# Side-chain swaps in a minibinder against a DUF493 domain

The binder covers the exposed face of a β-sheet on the DUF493 domain-containing protein from Calditrichota bacterium, and reaches over to the target's N-terminal segment and a neighboring helix. All structures and binding changes described here came from a computational model that assessed predicted interfaces, and none was measured.

Target sequence: MNKKIEDAKIEYPCTWDYKVIGSNYKNVENAIKSILSEKKYTSKKSNMSSKGTYVSVSVSLVVENEDIRNKIFNDLKQHENIKMVL

Starting binder, 74 residues in four helices: SRRREIKRKLKRAMKRVLRSKGIEVKDHAEDIREQIEKNPEVIRRFASGVVGAISEFSYEEIKRIMDEVLEELQ

Predicted complex (target, then binder):
């Protein structure tokens, strides 16, 4: 039987997936490359809005700990070419 | 019921978060659904302003409530 959300634990290192949403695929891809720099990651175009306004990109990489995972999230979130990170 | 009240507030919160970024739920519901399943932080981001959501419901029940919301908004 599952407990409250605060009891969920993530074991590190682990493969982590981000969903990155922005208005321009190339700019989102370049932002991801800039933030992740020399880290090994994969990315792929995921979904596009019905009007083509936004695209989502799946980004997958191994993160060593929670601090690194959170730093990547915040760097992605704050980038001017990224509208939202899930 | 309390569950219904929380669901209504979560629906409102999720719509607000997405619409503040110009994002339609129907275009990205699967992206959101995947992340809710994998990442408890995503649930916290949507639910942080909804008093009682995290404290009164189990992790699995919150995921179910949010899945219902996404289905209704699609």

Each trial was made on, and compared with, the template, meaning the best design up to that point. Swaps always refer to binder residues.

## Trial 1: N39->F/R44->H

Predicted binding was greatly reduced by N39->F/R44->H. In the template, the binder's loop residue N39 lay against target W16, and its R44, in helix 3, against target I5. The variant could not be placed reliably, so neither swap could be singled out.

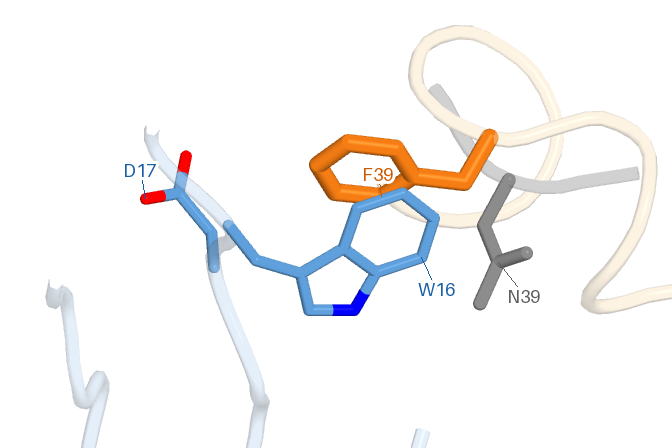
N39->F near target W16 and D17, with the old side chain gray, the new one orange and target residues blue. Dashes in these pictures mark polar contacts in a single prediction; the discussion ignores those that don't recur across predictions.

## Trial 2: D27->R

The calculation strongly disfavored D27->R. This helix 2 aspartate had touched target S49 and hydrogen-bonded to the side chain and backbone of target S50. No dependable pose emerged with arginine, which is long, positive and probably unable to replace a compact hydrogen-bond acceptor.

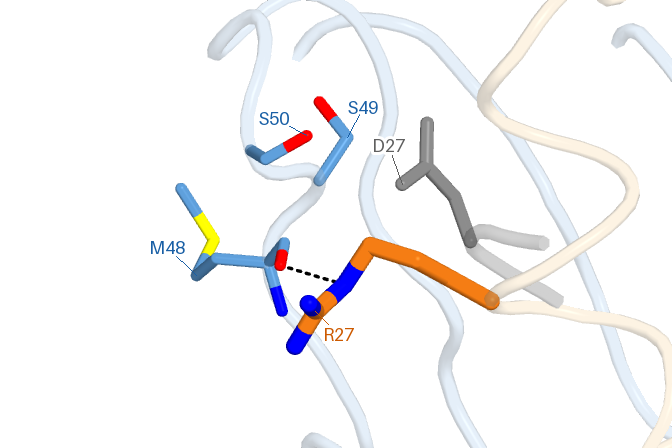
D27->R beside target M48, S49 and S50.

## Trial 3: R44->H

With R44->H alone, the design was expected to be a weaker binder. Histidine still touched target I5, but binder P40, S55 and Y59 lost contacts with the target's N-terminal segment, which may have outweighed gains on the sheet. The milder loss suggested that N39->F had contributed in trial 1.

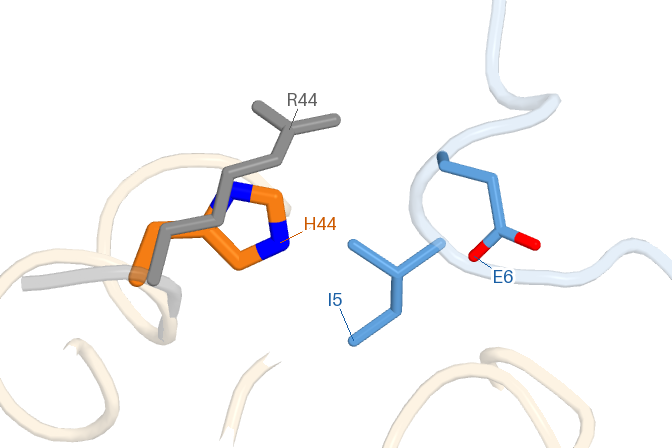
R44->H next to target I5 and E6.

## Trial 4: K26->R/E34->Y

Predicted binding fell sharply with K26->R/E34->Y, both in helix 2. Position 26 was peripheral with either residue. Tyrosine lay across target D17 and K19 and hydrogen-bonded to D17, but the salt bridges from binder E34 to target K19 and binder K38 to target D17 disappeared. Lost charge pairing was the likelier cause.

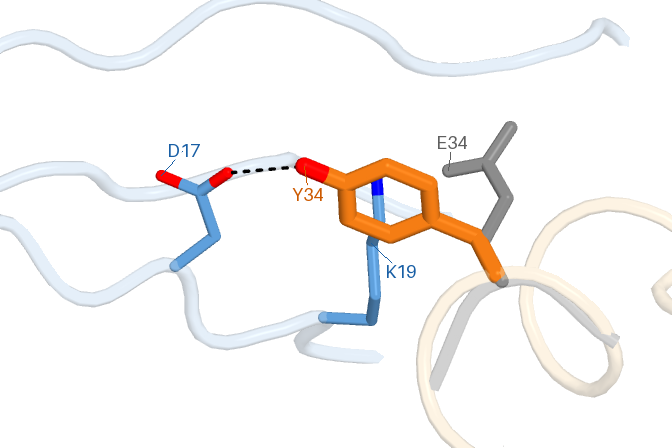
E34->Y with target D17 and K19.

## Trial 5: L18->N/E34->Q

L18->N/E34->Q was expected to give a much weaker binder. In helix 1, asparagine kept leucine's contact with target M84, but set a polar group against a hydrophobic one. Glutamine reduced the salt bridge with target K19 to a hydrogen bond. Either change could have been costly.

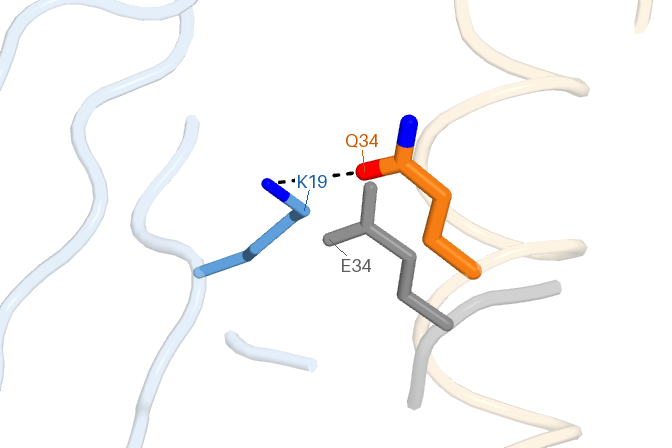
E34->Q facing target K19.

## Trial 6: Q35->E

Q35->E was heavily disfavored by the calculation. Like glutamine, glutamate rested against target K19 and L86, but the salt bridge between binder D31 and target K19 was lost. An extra acid in helix 2 may have disturbed the charge pairing around that lysine.

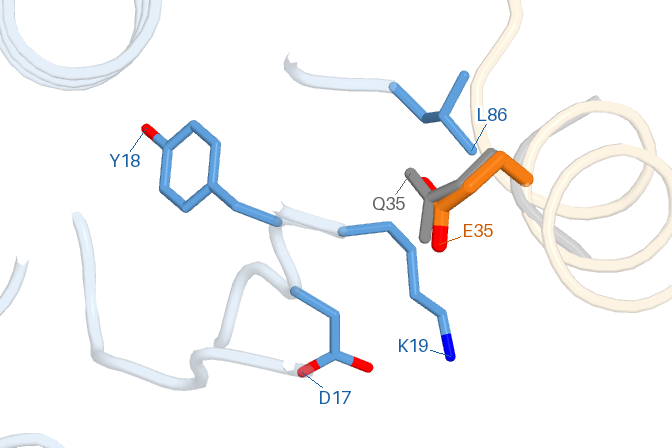
Q35->E among target D17, Y18, K19 and L86.

## Trial 7: Y59->D

After Y59->D, predicted binding was far lower. The helix 4 tyrosine had covered target I5 and A8 and made a backbone-to-backbone hydrogen bond with target K3. The variant's position was uncertain, but a small, charged aspartate would be expected to cover that nonpolar patch poorly.

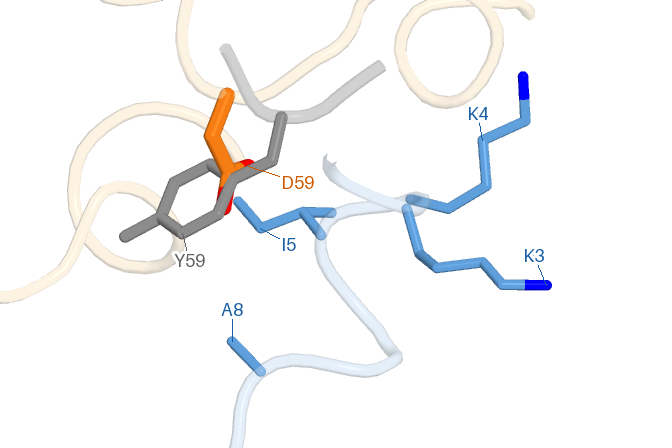
Y59->D, with the variant overlaid on the earlier pose, near target K3, K4, I5 and A8.

## Trial 8: D31->E/R44->I

The calculation came out strongly against D31->E/R44->I. Binder D31, in helix 2, had formed a salt bridge with target K19 and hydrogen bonds to target S46, N47 and S56. No trustworthy complex was obtained. Glutamate's extra carbon may have overshot this network, although the swap beside target I5 could also have mattered.

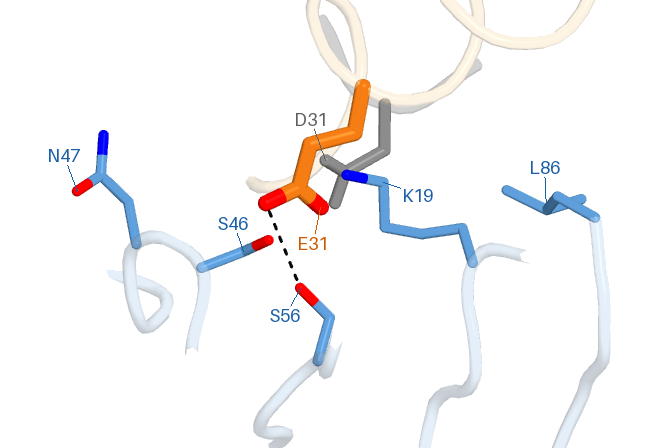
D31->E amid target K19, S46, N47, S56 and L86.

## Trial 9: I23->V/D27->E

I23->V/D27->E markedly reduced predicted binding. In the loop before helix 2, isoleucine had reached target I21, Y54 and M84, whereas the smaller valine reached only M84. Glutamate gave up the hydrogen bonds to target S50 for a salt bridge with target K51, which apparently did not offset the combined losses.

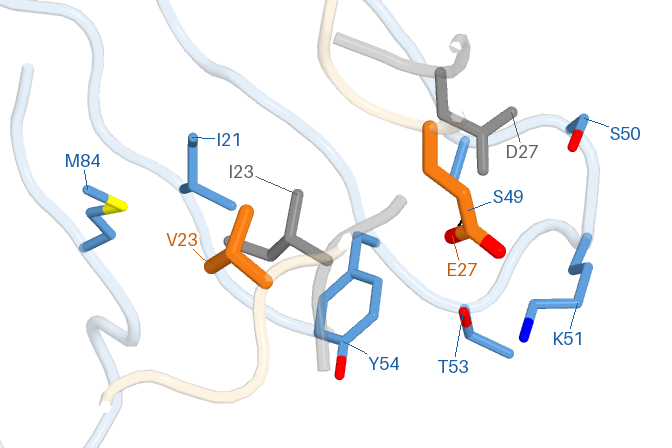
I23->V/D27->E with target I21, S49, S50, K51, Y54 and M84.

## Trial 10: K26->N/Q35->F

A far weaker binder was expected from K26->N/Q35->F. Asparagine made no lasting contact. Phenylalanine added target D17 and Y18 to glutamine's neighbors, but the binder shifted, losing the salt bridges of its E34 and K38 and the contact of its N39 with target W16. The ring was probably too bulky for the original arrangement.

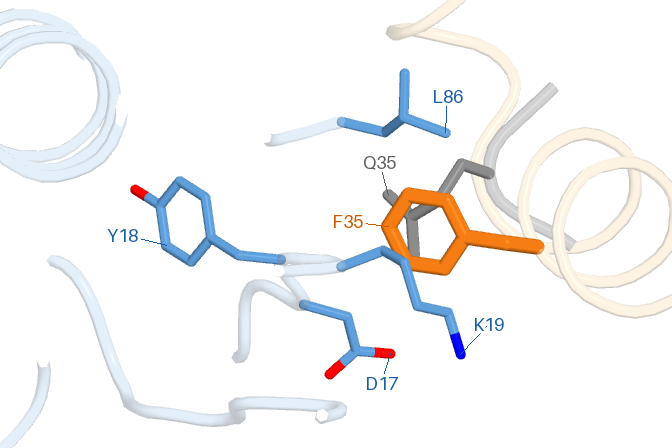
Q35->F against target D17, Y18, K19 and L86.

## Trial 11: D31->T/I32->V

Predicted binding dropped steeply with D31->T/I32->V, in helix 2. The variant had no reliable placement. Binder I32 had only grazed target L86, so suspicion fell mainly on threonine, which lacks the charge that aspartate offered target K19. Both swaps also introduced residues that form helices less readily than most.

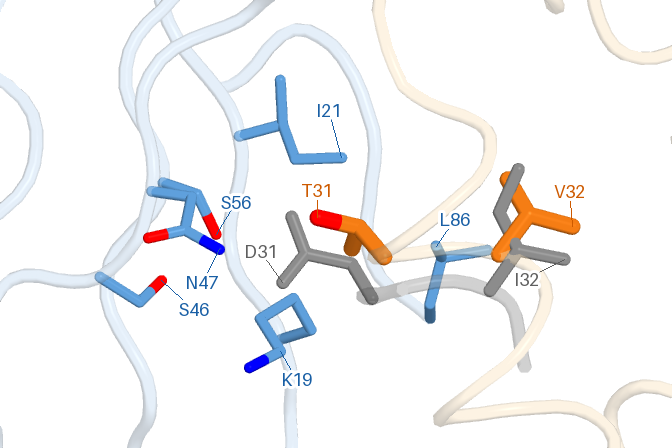
D31->T/I32->V near target K19, I21, S46, N47, S56 and L86.

## Trial 12: I23->L

I23->L improved predicted binding. Leucine kept target Y54 and M84 and exchanged target I21 for K83, while binder K21 gained a backbone hydrogen bond to K83 and binder H28 met Y54. Branching farther from the backbone may have seated the loop better, even though binder D27 and D31 lost some hydrogen bonding. This design became the template.

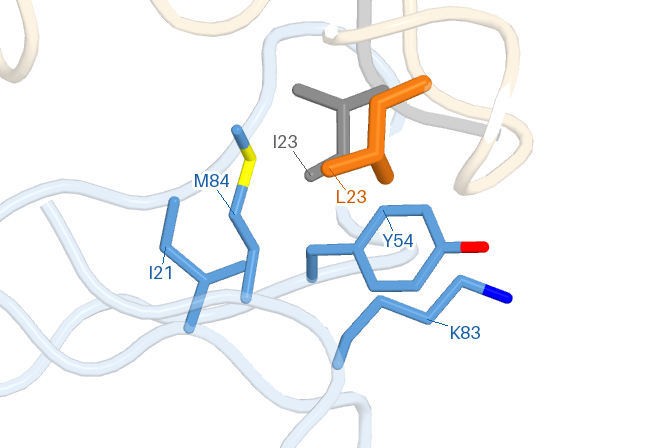
I23->L among target I21, Y54, K83 and M84.

## Trial 13: V17->A/H28->F

The calculation favored V17->A/H28->F. Position 17, in helix 1, only brushed target M84 either way. In helix 2, histidine had touched target I21 and Y54, and phenylalanine extended this to target N47, S49 and S56. Binder L23 regained target I21, and binder D27 its hydrogen bond to the backbone of target S50. Fuller coverage by the larger, nonpolar ring was the probable benefit, though it was not tested alone. Both swaps were carried into the template.

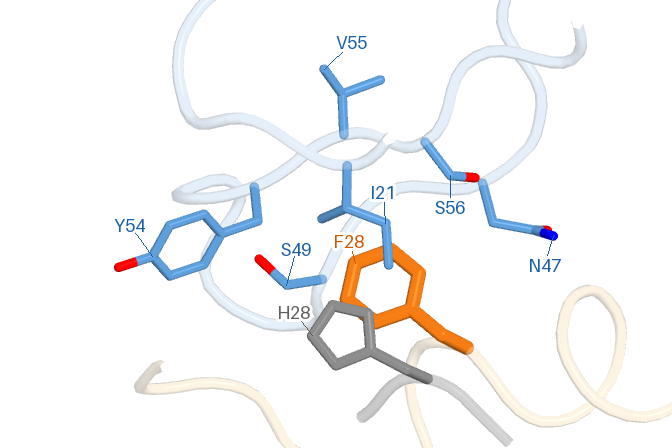
H28->F over target I21, N47, S49, Y54, V55 and S56.

## Trial 14: R44->I/R45->V

With R44->I/R45->V, predicted binding was much reduced. Position 44 was by now marginal to the interface, and remained so. Binder R45 had leaned on target F73, a contact the short valine did not keep. That loss, or the addition of β-branched residues to helix 3, could explain the result.

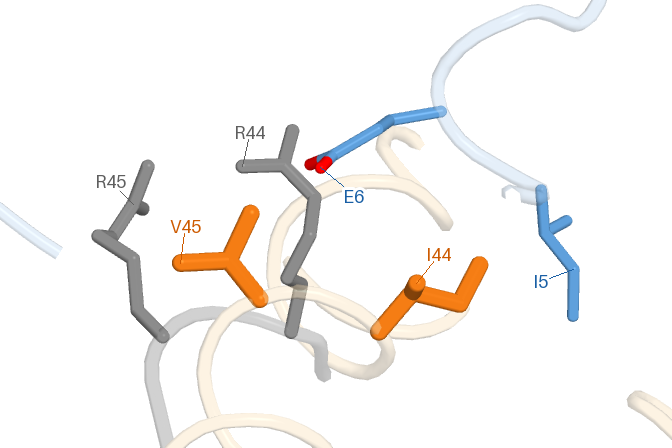
R44->I/R45->V, with the old binder overlaid on the new pose, near target I5 and E6.

## Trial 15: K15->I

K15->I left predicted binding essentially unchanged. Neither residue at this helix 1 position engaged the target consistently, which fitted the lack of effect. The template kept its lysine.

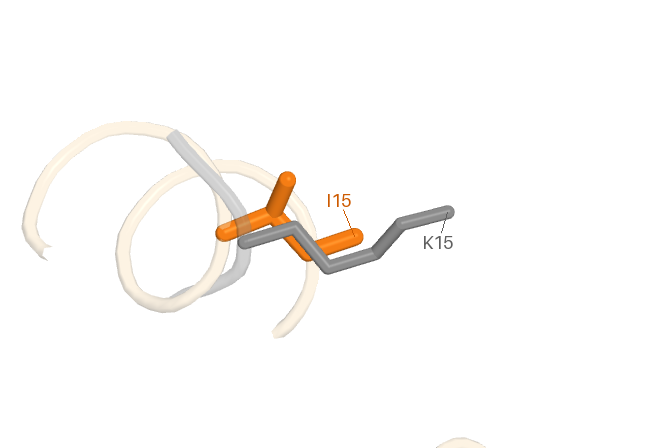
K15->I, with no target residue close enough to be drawn.

## Trial 16: L23->I/F28->H

Reverting with L23->I/F28->H was expected to weaken binding. Isoleucine touched the same target residues as leucine, but histidine withdrew from target N47, S49 and S56. Since binder A17 remained, the template's advantage seemed to depend on positions 23 and 28, though their shares were not separated.

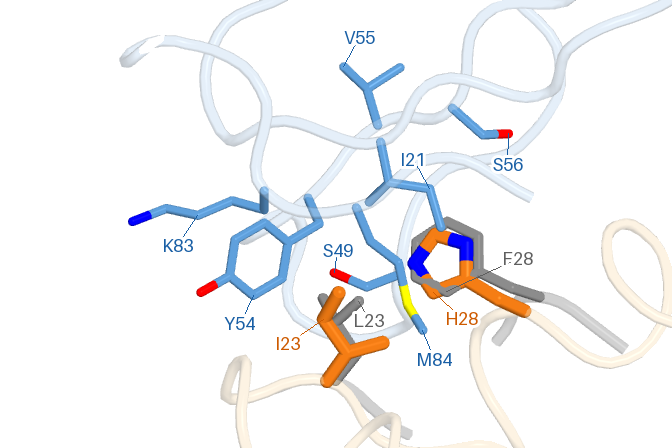
L23->I/F28->H with target I21, S49, Y54, S56, K83 and M84.

## Trial 17: L23->M/R45->Q

The calculation disfavored L23->M/R45->Q by a wide margin. Methionine retained target Y54 and M84 but not I21, and binder F28 lost target N47. Glutamine left target F73 and hydrogen-bonded to the backbone of target V85. Poorer packing at either site may have been responsible.

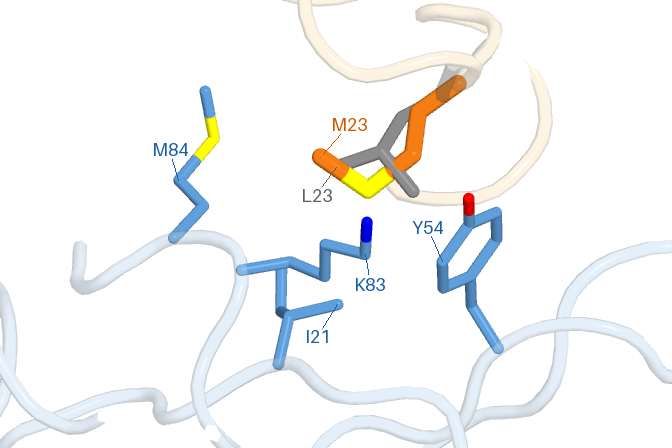
L23->M beside target I21, Y54, K83 and M84.

## Trial 18: R45->E/F46->E

R45->E/F46->E lowered predicted binding substantially. E45 traded the contact with target F73 for a salt bridge to target R69, while binder E41 lost its own bridge to that arginine. E46 gave up phenylalanine's light contact with target M84 and L86, and the binder shifted. Clustered acids in helix 3 probably suited this partly hydrophobic surface poorly.

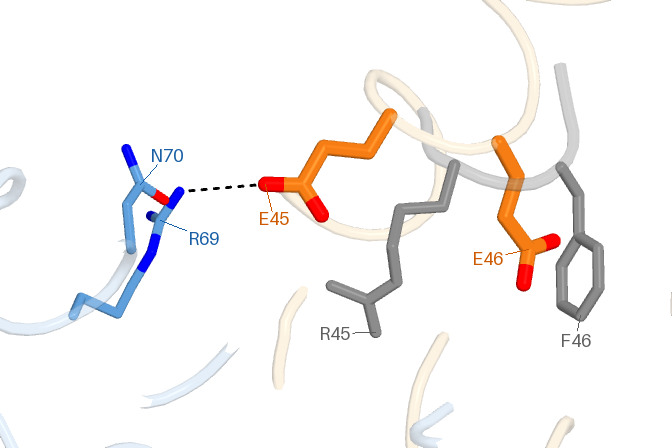
R45->E/F46->E, with the old binder overlaid on the new pose, near target R69 and N70.

## The final design

The best design came from trial 13 and carried V17->A/I23->L/H28->F. Its interface was modelled with confidence, and it was expected to be a stronger binder than the starting design.

Final sequence: SRRREIKRKLKRAMKRALRSKGLEVKDFAEDIREQIEKNPEVIRRFASGVVGAISEFSYEEIKRIMDEVLEELQ

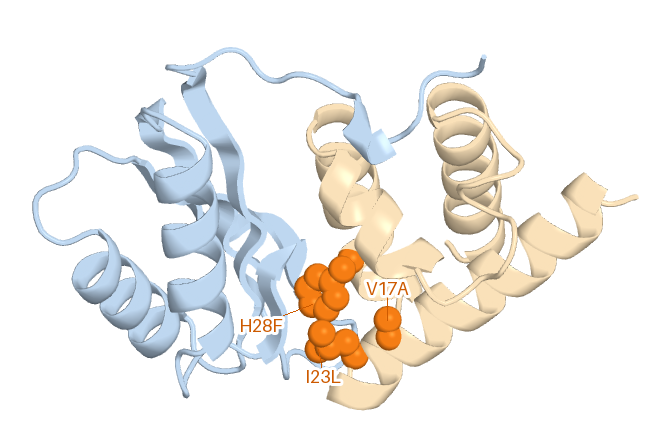
The final complex, with the target pale blue, the binder pale orange and side chains that differ from the start as orange spheres.

## What this target wants from a binder

The predictions favored hydrophobic cover for target I21, Y54 and M84, supplied by the binder's L18, L23 and F28. Beside that patch they favored short acids: binder D27 at target S50, and binder D31 among target K19, S46, N47 and S56. Binder E34 and K38 paired with target K19 and D17, respectively, and a neutral glutamine at binder position 35 was preferred to an acid or a ring.

Away from the sheet, the favored designs kept binder Y59 against target I5, binder R45 against target F73, and arginine at position 44. Positions 27, 31, 34 and 45 should be changed cautiously, since every variant altering them was disfavored, although most carried another swap too. The predictions also argued against new salt bridges or extra bulk that displaced existing contacts.